Mutants of a minibinder against MraZ

The target is the transcriptional regulator MraZ from an unclassified Fibrobacter.

Target sequence: MNERKRFIGQAKSAIDGKGRCAFPREFRRQLTAEDGTEFVLTLWADGRLRLFVPSEYESFMNELDQWSDRELAEQFRLGLRSSLVELDGQNRILLPKDKIQYAELTNSITFVEYRGKSLELWNTDKYEAKLASQTEEAKALFNKLCFNAGFAGGSNVQK

Starting binder: GELEVKKEAKKLVKELKEMVKNGASKEEINKQVKKLVKVLQKSENKDASTELIMLLFEFLFLFSSDDPDAKAALETVEDKLDKLLASN

Predicted structure:
Amino acid sequence: MNERKRFIGQAKSAIDGKGRCAFPREFRRQLTAEDGTEFVLTLWADGRLRLFVPSEYESFMNELDQWSDRELAEQFRLGLRSSLVELDGQNRILLPKDKIQYAELTNSITFVEYRGKSLELWNTDKYEAKLASQTEEAKALFNKLCFNAGFAGGSNVQK
Amino acid sequence: GELEVKKEAKKLVKELKEMVKNGASKEEINKQVKKLVKVLQKSENKDASTELIMLLFEFLFLFSSDDPDAKAALETVEDKLDKLLASN
Repeated sequence: MNERKRFIGQAKSAIDGKGRCAFPREFRRQLTAEDGTEFVLTLWADGRLRLFVPSEYESFMNELDQWSDRELAEQFRLGLRSSLVELDGQNRILLPKDKIQYAELTNSITFVEYRGKSLELWNTDKYEAKLASQTEEAKALFNKLCFNAGFAGGSNVQK
Repeated sequence: GELEVKKEAKKLVKELKEMVKNGASKEEINKQVKKLVKVLQKSENKDASTELIMLLFEFLFLFSSDDPDAKAALETVEDKLDKLLASN
């Protein structure tokens, strides 16, 4: 019943020679006591991974339980290759080798909030390339949306 | 054959894009995704078909959440399918 606050932001982390990366301080500050220190790491589309706090993983599984096609839902569940990962005494997680191979991780990983509910984990170079590929039209649209949101929200509650 | 699987999958993806554009219901979208998954499961290329099926699952999850990124997920499915057709 308790709704957790959304994750906000992004952060890079280095991957050491044993496949460990720090769980970024930026996101550790956003964990609650109810979130704990054990998370679920899955495959995701397009070479990404997803990292769930336990309550969000349960919500995701409950959504799959609502699918009327049980065979399709089971295929998706198995395809996620869900793994438990836990923060160690240095606030690092050990990335399973199948996750490293799938996401083509080398020496860096980028954590990005995913709709506030969980995190996406990216190969850092792929993430940076995605950001760099924005067109002038996409940049202009973003600026227009920010301008409109600032005027719509700000003009209602000036000072 | 494999070529027939890829061509049928491409047809179903194009239909799915049109359904999304025209505001098809969640039930209609689920049925189309199910057809597409069944076609892709016939593929002999298990690595490629699994990746495409995972992308379709991401699309469906985004679509049910009214996320505008659902359309981008479909474009990614179409792009990867085109690359598979070209490599045949």

All structures and outcomes here are computed from models of the binding interface, not measured.

With F57I in place, the binder is predicted to underperform the starting design, our initial reference. Phe57, on the binder's third helix, lies against Leu72, Gln75 and Phe76 on a target helix. The isoleucine mutant cannot be placed reliably on the target, so there are no new contacts to inspect. Presumably a shorter, branched side chain cannot cover this largely hydrophobic surface as the flat ring does. Phe57 stays.

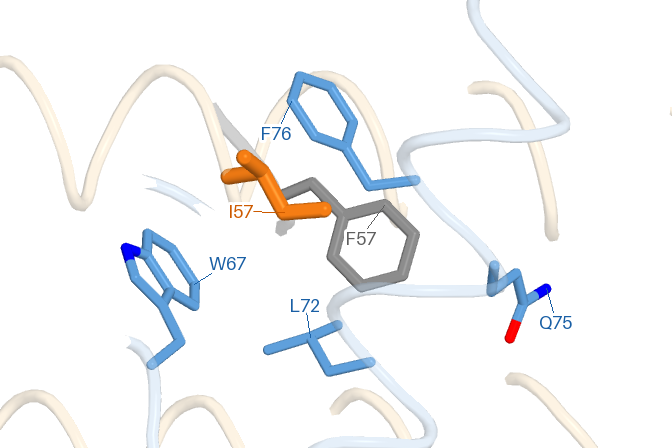
F57I beside target Trp67, Leu72, Gln75 and Phe76, with the old side chain in gray, the new one in orange and target residues in blue. Here and below, any dashes link polar atoms that lie close in one sampled model; a bond that most other predictions lack is treated as absent in the text.

Once L60M is introduced, the modelled binding is neither tighter nor weaker. Leu60, a turn further along helix 3, rests on the target's Trp67, and methionine does the same. The binder's Met54 meanwhile exchanges a contact with target Gly79 for one with Ala45. One medium-sized hydrophobic side chain seems to stand in for the other, and the reference is unchanged.

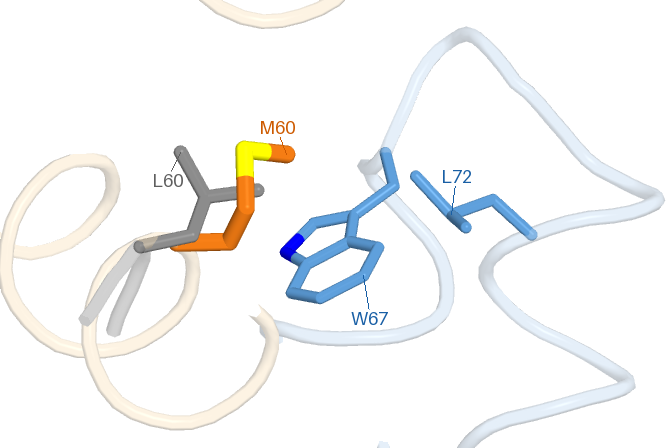
L60M with target Trp67 and Leu72.

The double mutant V37P/M54R is predicted to be looser than the reference. Val37, in binder helix 2, only grazes the target's Leu72 and Gln75, while Met54, in helix 3, sits against its Phe76 and Gly79. The mutant gives no trustworthy model of the complex. Proline could disrupt the helix, and arginine would bring a charge onto a nonpolar patch, but with both changed together I cannot assign the blame. Neither is kept.

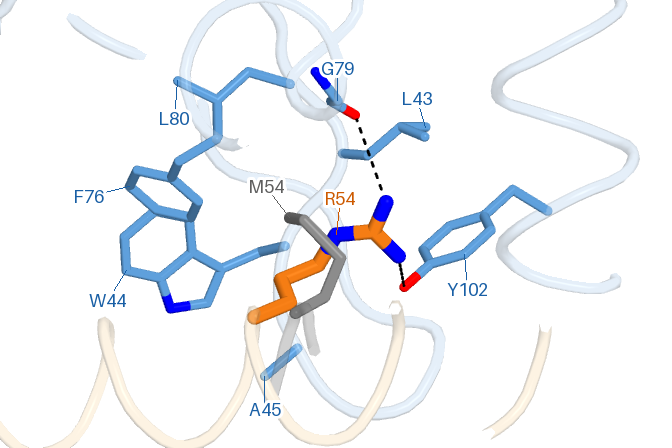
M54R among target Leu43, Trp44, Ala45, Phe76, Gly79, Leu80 and Tyr102.

With E51A, the binder outperforms the reference by a wide margin in the prediction. Glu51, on helix 3, holds its negative charge close to that of Asp46 in a target loop. Alanine instead nestles against the target's Asp46 and Tyr102, and its backbone forms a hydrogen bond with the backbone of Asp46. Elsewhere, binder Thr50 meets target Tyr102, and binder Asn30 and Lys34 reach target Leu72. The likely explanation is that removing both charge and bulk lets the two surfaces settle together. E51A is carried forward in the new reference.

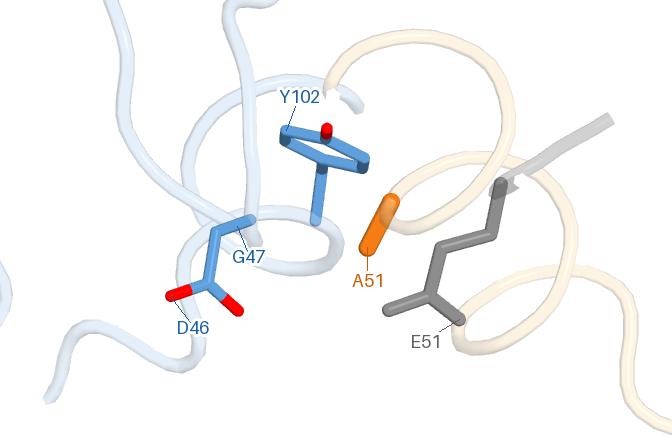
E51A with target Asp46, Gly47 and Tyr102.

Once L60Y is added, the predicted binding becomes much weaker. Tyrosine touches the same target residues as leucine does in this reference, Trp67 and Leu72, but other contacts shift. Binder Asn30 leaves target Leu72 for a hydrogen bond with target Asp69, binder Lys34 stops packing against target Glu71, and binder Glu58 loses its hydrogen bond to target Trp44. I suspect that the rigid ring, unlike a flexible methionine, fits only by nudging the binder out of position. Leu60 stays.

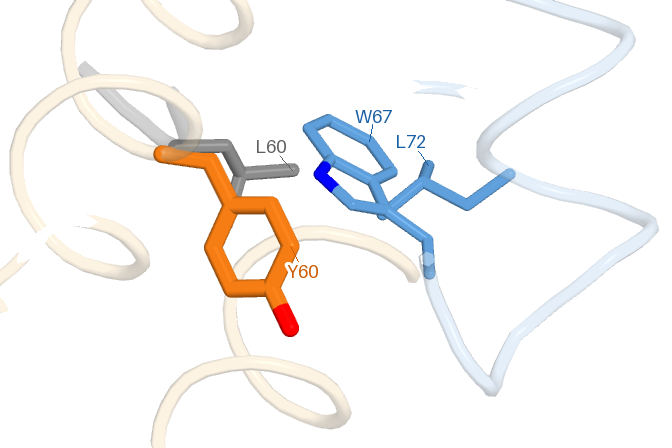
L60Y beside target Trp67 and Leu72.

L55D is probably indistinguishable from the reference in computed affinity. Leu55, on helix 3, leans on the target's Ala45, whereas aspartate makes a hydrogen bond to the backbone of target Asp46. Binder Met54 gains packing against target Leu43, as does binder Lys34 against target Asp69. However, the binder's Ala51 loses both its packing and its backbone hydrogen bond with Asp46. The gains and losses appear to cancel, perhaps because the new hydrogen bond comes with a negative charge beside an acidic residue. The mutation is not kept.

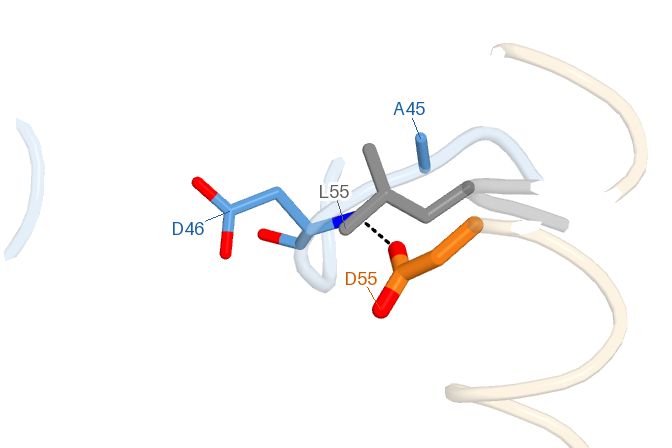
L55D with target Ala45 and Asp46.

With S64V in place, the binder is expected to fall short of the reference. Ser64, near the end of helix 3, makes only glancing contact with the target's Trp67, and so does valine. Valine is generally a poor fit for helices, but the contacts themselves do not explain the loss. Serine remains.

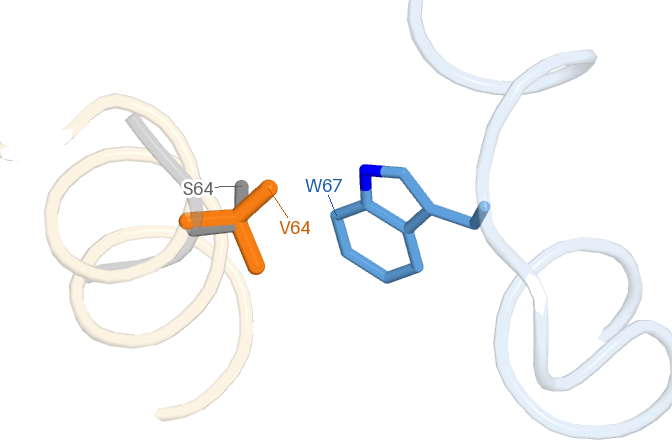
S64V next to target Trp67.

Introducing K80N makes for a weaker binder in the model. Lys80, on helix 4, lies against the target's Asp46 and forms a salt bridge with it. The shorter, neutral asparagine offers just a hydrogen bond. The binder's Lys83 picks up a salt bridge to Asp46, but apparently that does not replace a long, positive side chain at position 80. The reference keeps its lysine.

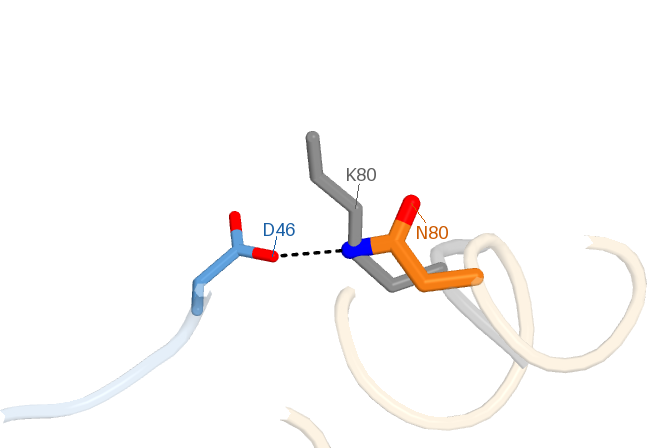
K80N with target Asp46.

For D69A, the prediction is about level with the reference. The binder's own Asp69, in helix 4, forms a salt bridge with the target's Arg115, and alanine has no consistent contact with the target. The bridge seems dispensable, possibly because binder Asp67 also pairs with that arginine. The mutation is not carried forward.

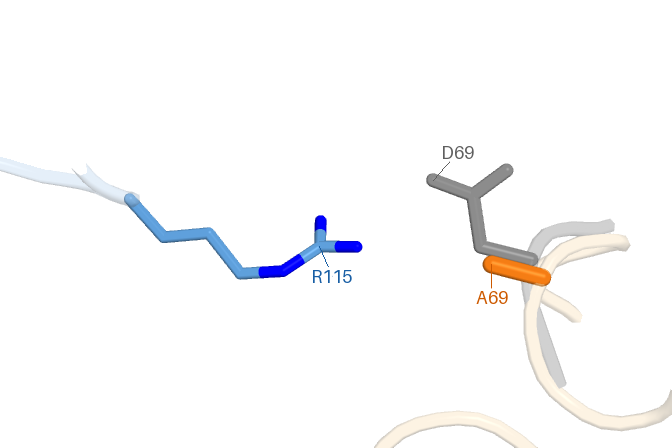
Binder D69A with target Arg115.

With D67Q, the binder again matches the reference in predicted binding. Asp67, in the loop between binder helices 3 and 4, has a salt bridge to target Arg115, which glutamine merely brushes. New packing appears between binder Leu62 and that arginine, and between binder Lys34 and target Asp69. These contacts may compensate, or a single acidic partner may be enough for Arg115. Asp67 stays.

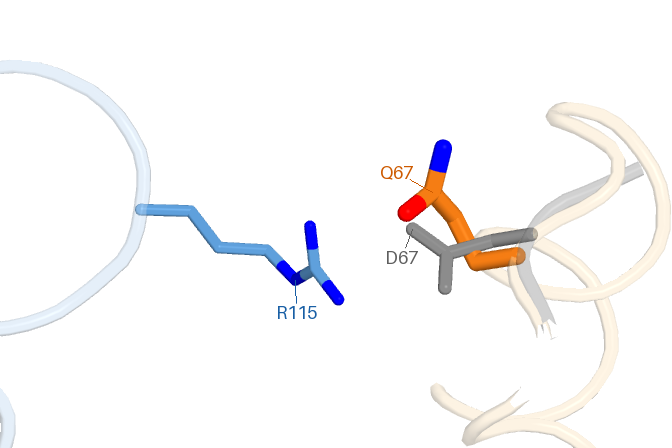
D67Q beside target Arg115.

Once L55S is introduced, the design becomes a tighter binder by prediction. Serine gives up leucine's contact with target Ala45 and forms a hydrogen bond to the backbone of target Asp46, while binder Met54 gains a contact with target Leu43. Aspartate makes those same gains, but with serine the binder's Ala51 keeps its hold on Asp46. The comparison suggests that this spot suits a small polar group that can reach the loop backbone without bringing a negative charge. L55S joins E51A in the reference.

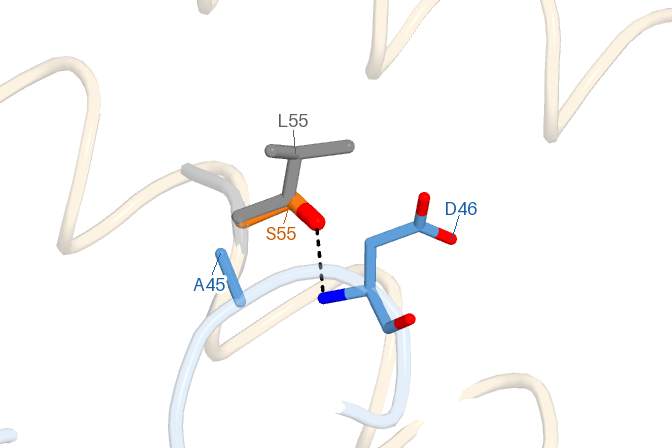
L55S with target Ala45 and Asp46.

F57E is predicted to be far looser than this reference. Here the binder's Phe57 lies across the target's Gln75 and Phe76, and with glutamate no dependable binding arrangement emerges. Losing the ring and pressing a carboxylate against a mostly nonpolar surface would both be costly, since a charged group has to shed water to sit there. Phe57 is retained.

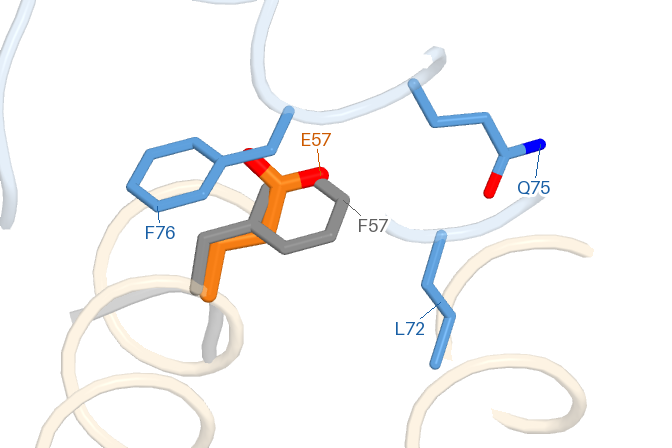
F57E, laid onto the earlier design's pose, with target Leu72, Gln75 and Phe76.

With E58W in place, the computed binding is on a par with the reference. Glu58, on helix 3, makes hydrogen bonds to the target's Trp44 and Tyr114, rests against its Trp44 and Ala45, and pairs with its Arg48, though it also sits near the like charge of target Glu120. Tryptophan keeps the packing and the Tyr114 hydrogen bond and adds contact with target Arg115. That extra surface and the relief from Glu120 plausibly offset the lost salt bridge and Trp44 hydrogen bond. Glu58 stays.

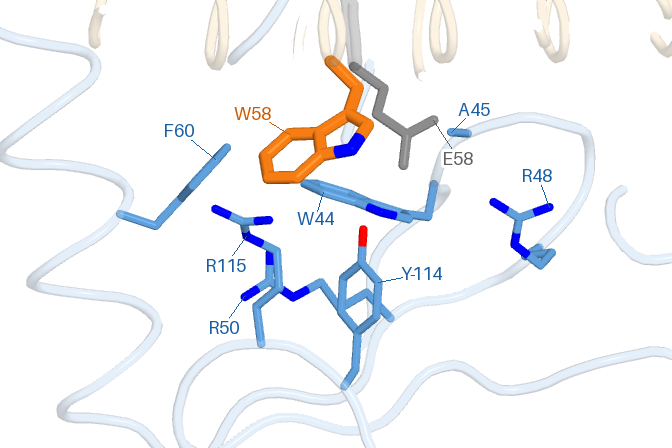
E58W among target Trp44, Ala45, Arg48, Tyr114 and Arg115.

Once F57Y is made, the expected affinity drops sharply. Tyrosine adds only a hydroxyl to the ring that lies on target Gln75 and Phe76, yet the binder's placement becomes uncertain. There may be no room for the hydroxyl, or no partner for it once buried. Taken with isoleucine and glutamate, this points to a site that selects for both the shape and the nonpolar character of phenylalanine, which remains in place.

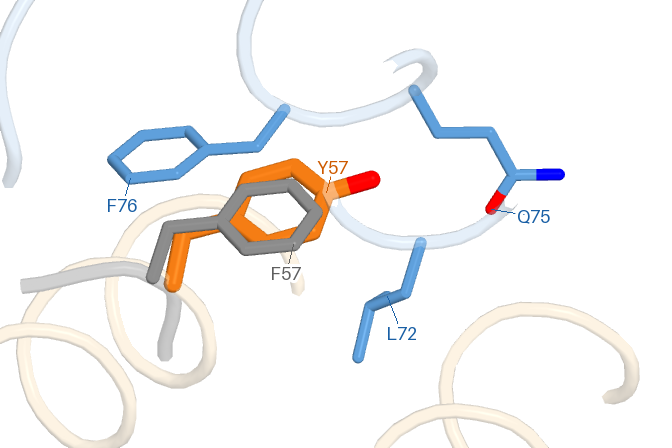
F57Y with target Leu72, Gln75 and Phe76.

K80H comes out much looser than the reference in the model. Histidine still lies against target Asp46 and makes a hydrogen bond to it, but lysine's salt bridge is gone. The binder's Ala51 also loses its packing and backbone hydrogen bond with Asp46, and its Lys34 comes away from target Leu72. Histidine is shorter than lysine and mostly neutral, so, as with asparagine, a hydrogen bond seems a poor substitute for the charge pair. Its ring may also disturb the fit around the loop. Lys80 stays.

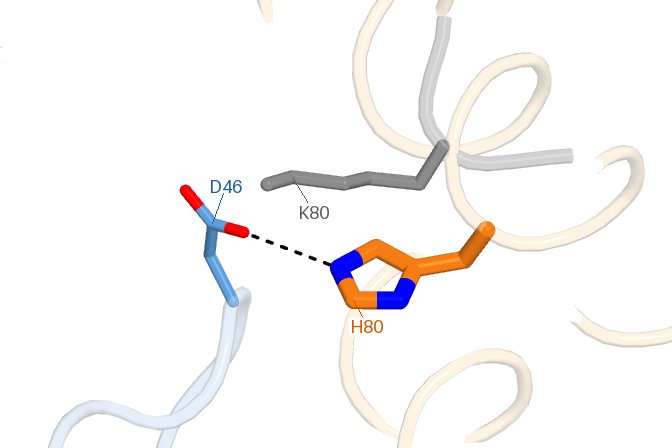
K80H beside target Asp46.

With N30M/T76S, the binder is predicted to match the reference. Asn30, on helix 2, contacts the target's Asp69 and Leu72, and methionine keeps Leu72 while trading Asp69 for Trp67. Thr76, on binder helix 4, only skims target Asp46, and serine has no lasting contact. A hydrogen bond from binder Asp47 to target Gln101 is also lost. The mutations could each be neutral or could cancel, and neither is carried forward.

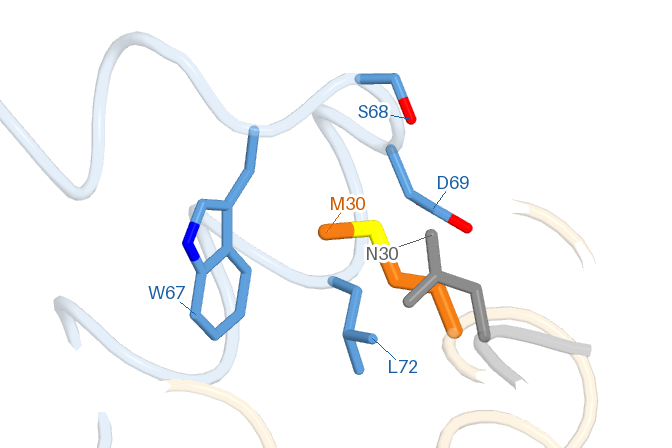
N30M with target Trp67, Ser68, Asp69 and Leu72.

Once L60A/S65K is introduced, the modelled binding becomes tighter. Both positions are on helix 3. Alanine preserves leucine's contact with target Trp67. Ser65 has no regular partner, whereas lysine forms a salt bridge with target Glu63, albeit near the positive charge of target Arg115. Binder Val33, Phe61 and Ser64 gain packing against target Leu72, Leu64 and Trp67, respectively. Binder Glu58 loses its packing with target Trp44 and its bridge to Arg48, but also escapes Glu120. A smaller residue at 60 may let the helices approach while the lysine adds attraction, but neither mutation is tested alone, so the credit belongs to the pair. Both are kept.

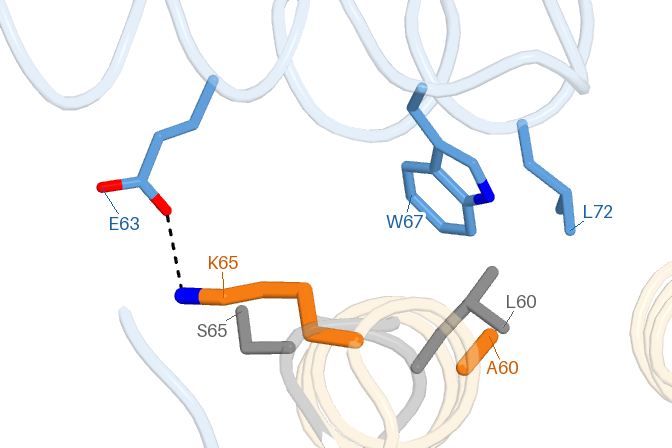
L60A/S65K with target Glu63, Trp67 and Leu72.

The best design overall is E51A/L55S/L60A/S65K. It is predicted to bind far better than the starting design, and its interface is modelled with confidence.

Final binder: GELEVKKEAKKLVKELKEMVKNGASKEEINKQVKKLVKVLQKSENKDASTALIMSLFEFAFLFSKDDPDAKAALETVEDKLDKLLASN

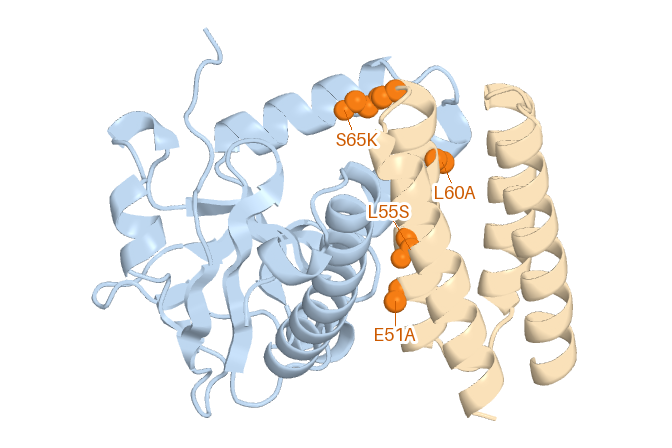
The whole final complex, with the target in pale blue, the binder in pale orange and the side chains of E51A/L55S/L60A/S65K as orange spheres.

Against this face of MraZ, the predictions favor an interface carried by binder helix 3. Its hydrophobic center is Met54, Phe57 and Phe61, which gather around the target's Phe76 and extend to its Leu43, Leu64, Trp67, Leu72 and Leu80. Position 57 appears to need phenylalanine, since isoleucine does worse and glutamate and tyrosine much worse. The case for Met54 and Phe61 rests mainly on their contacts, as does the case for helix 2, where Lys34 pairs with the target's Asp69 and Glu71.

Around the target's Asp46, the models prefer small, uncharged residues close in and a positive charge reaching from helix 4. That means alanine at binder position 51 to let the backbones meet, serine at 55 to bond with the loop backbone, and lysine at 80 for the salt bridge. Toward the target's Trp67 and Glu63, they favor alanine at 60 together with lysine at 65. There is more freedom at binder position 58, which accepts glutamate or tryptophan, and at 67 and 69, where either aspartate can go if the other remains. The things to avoid, by these predictions, are an acidic side chain at 51, a neutral replacement for Lys80, a bulky ring at 60, valine at 64, proline at 37 combined with arginine at 54, and even a conservative change to Phe57.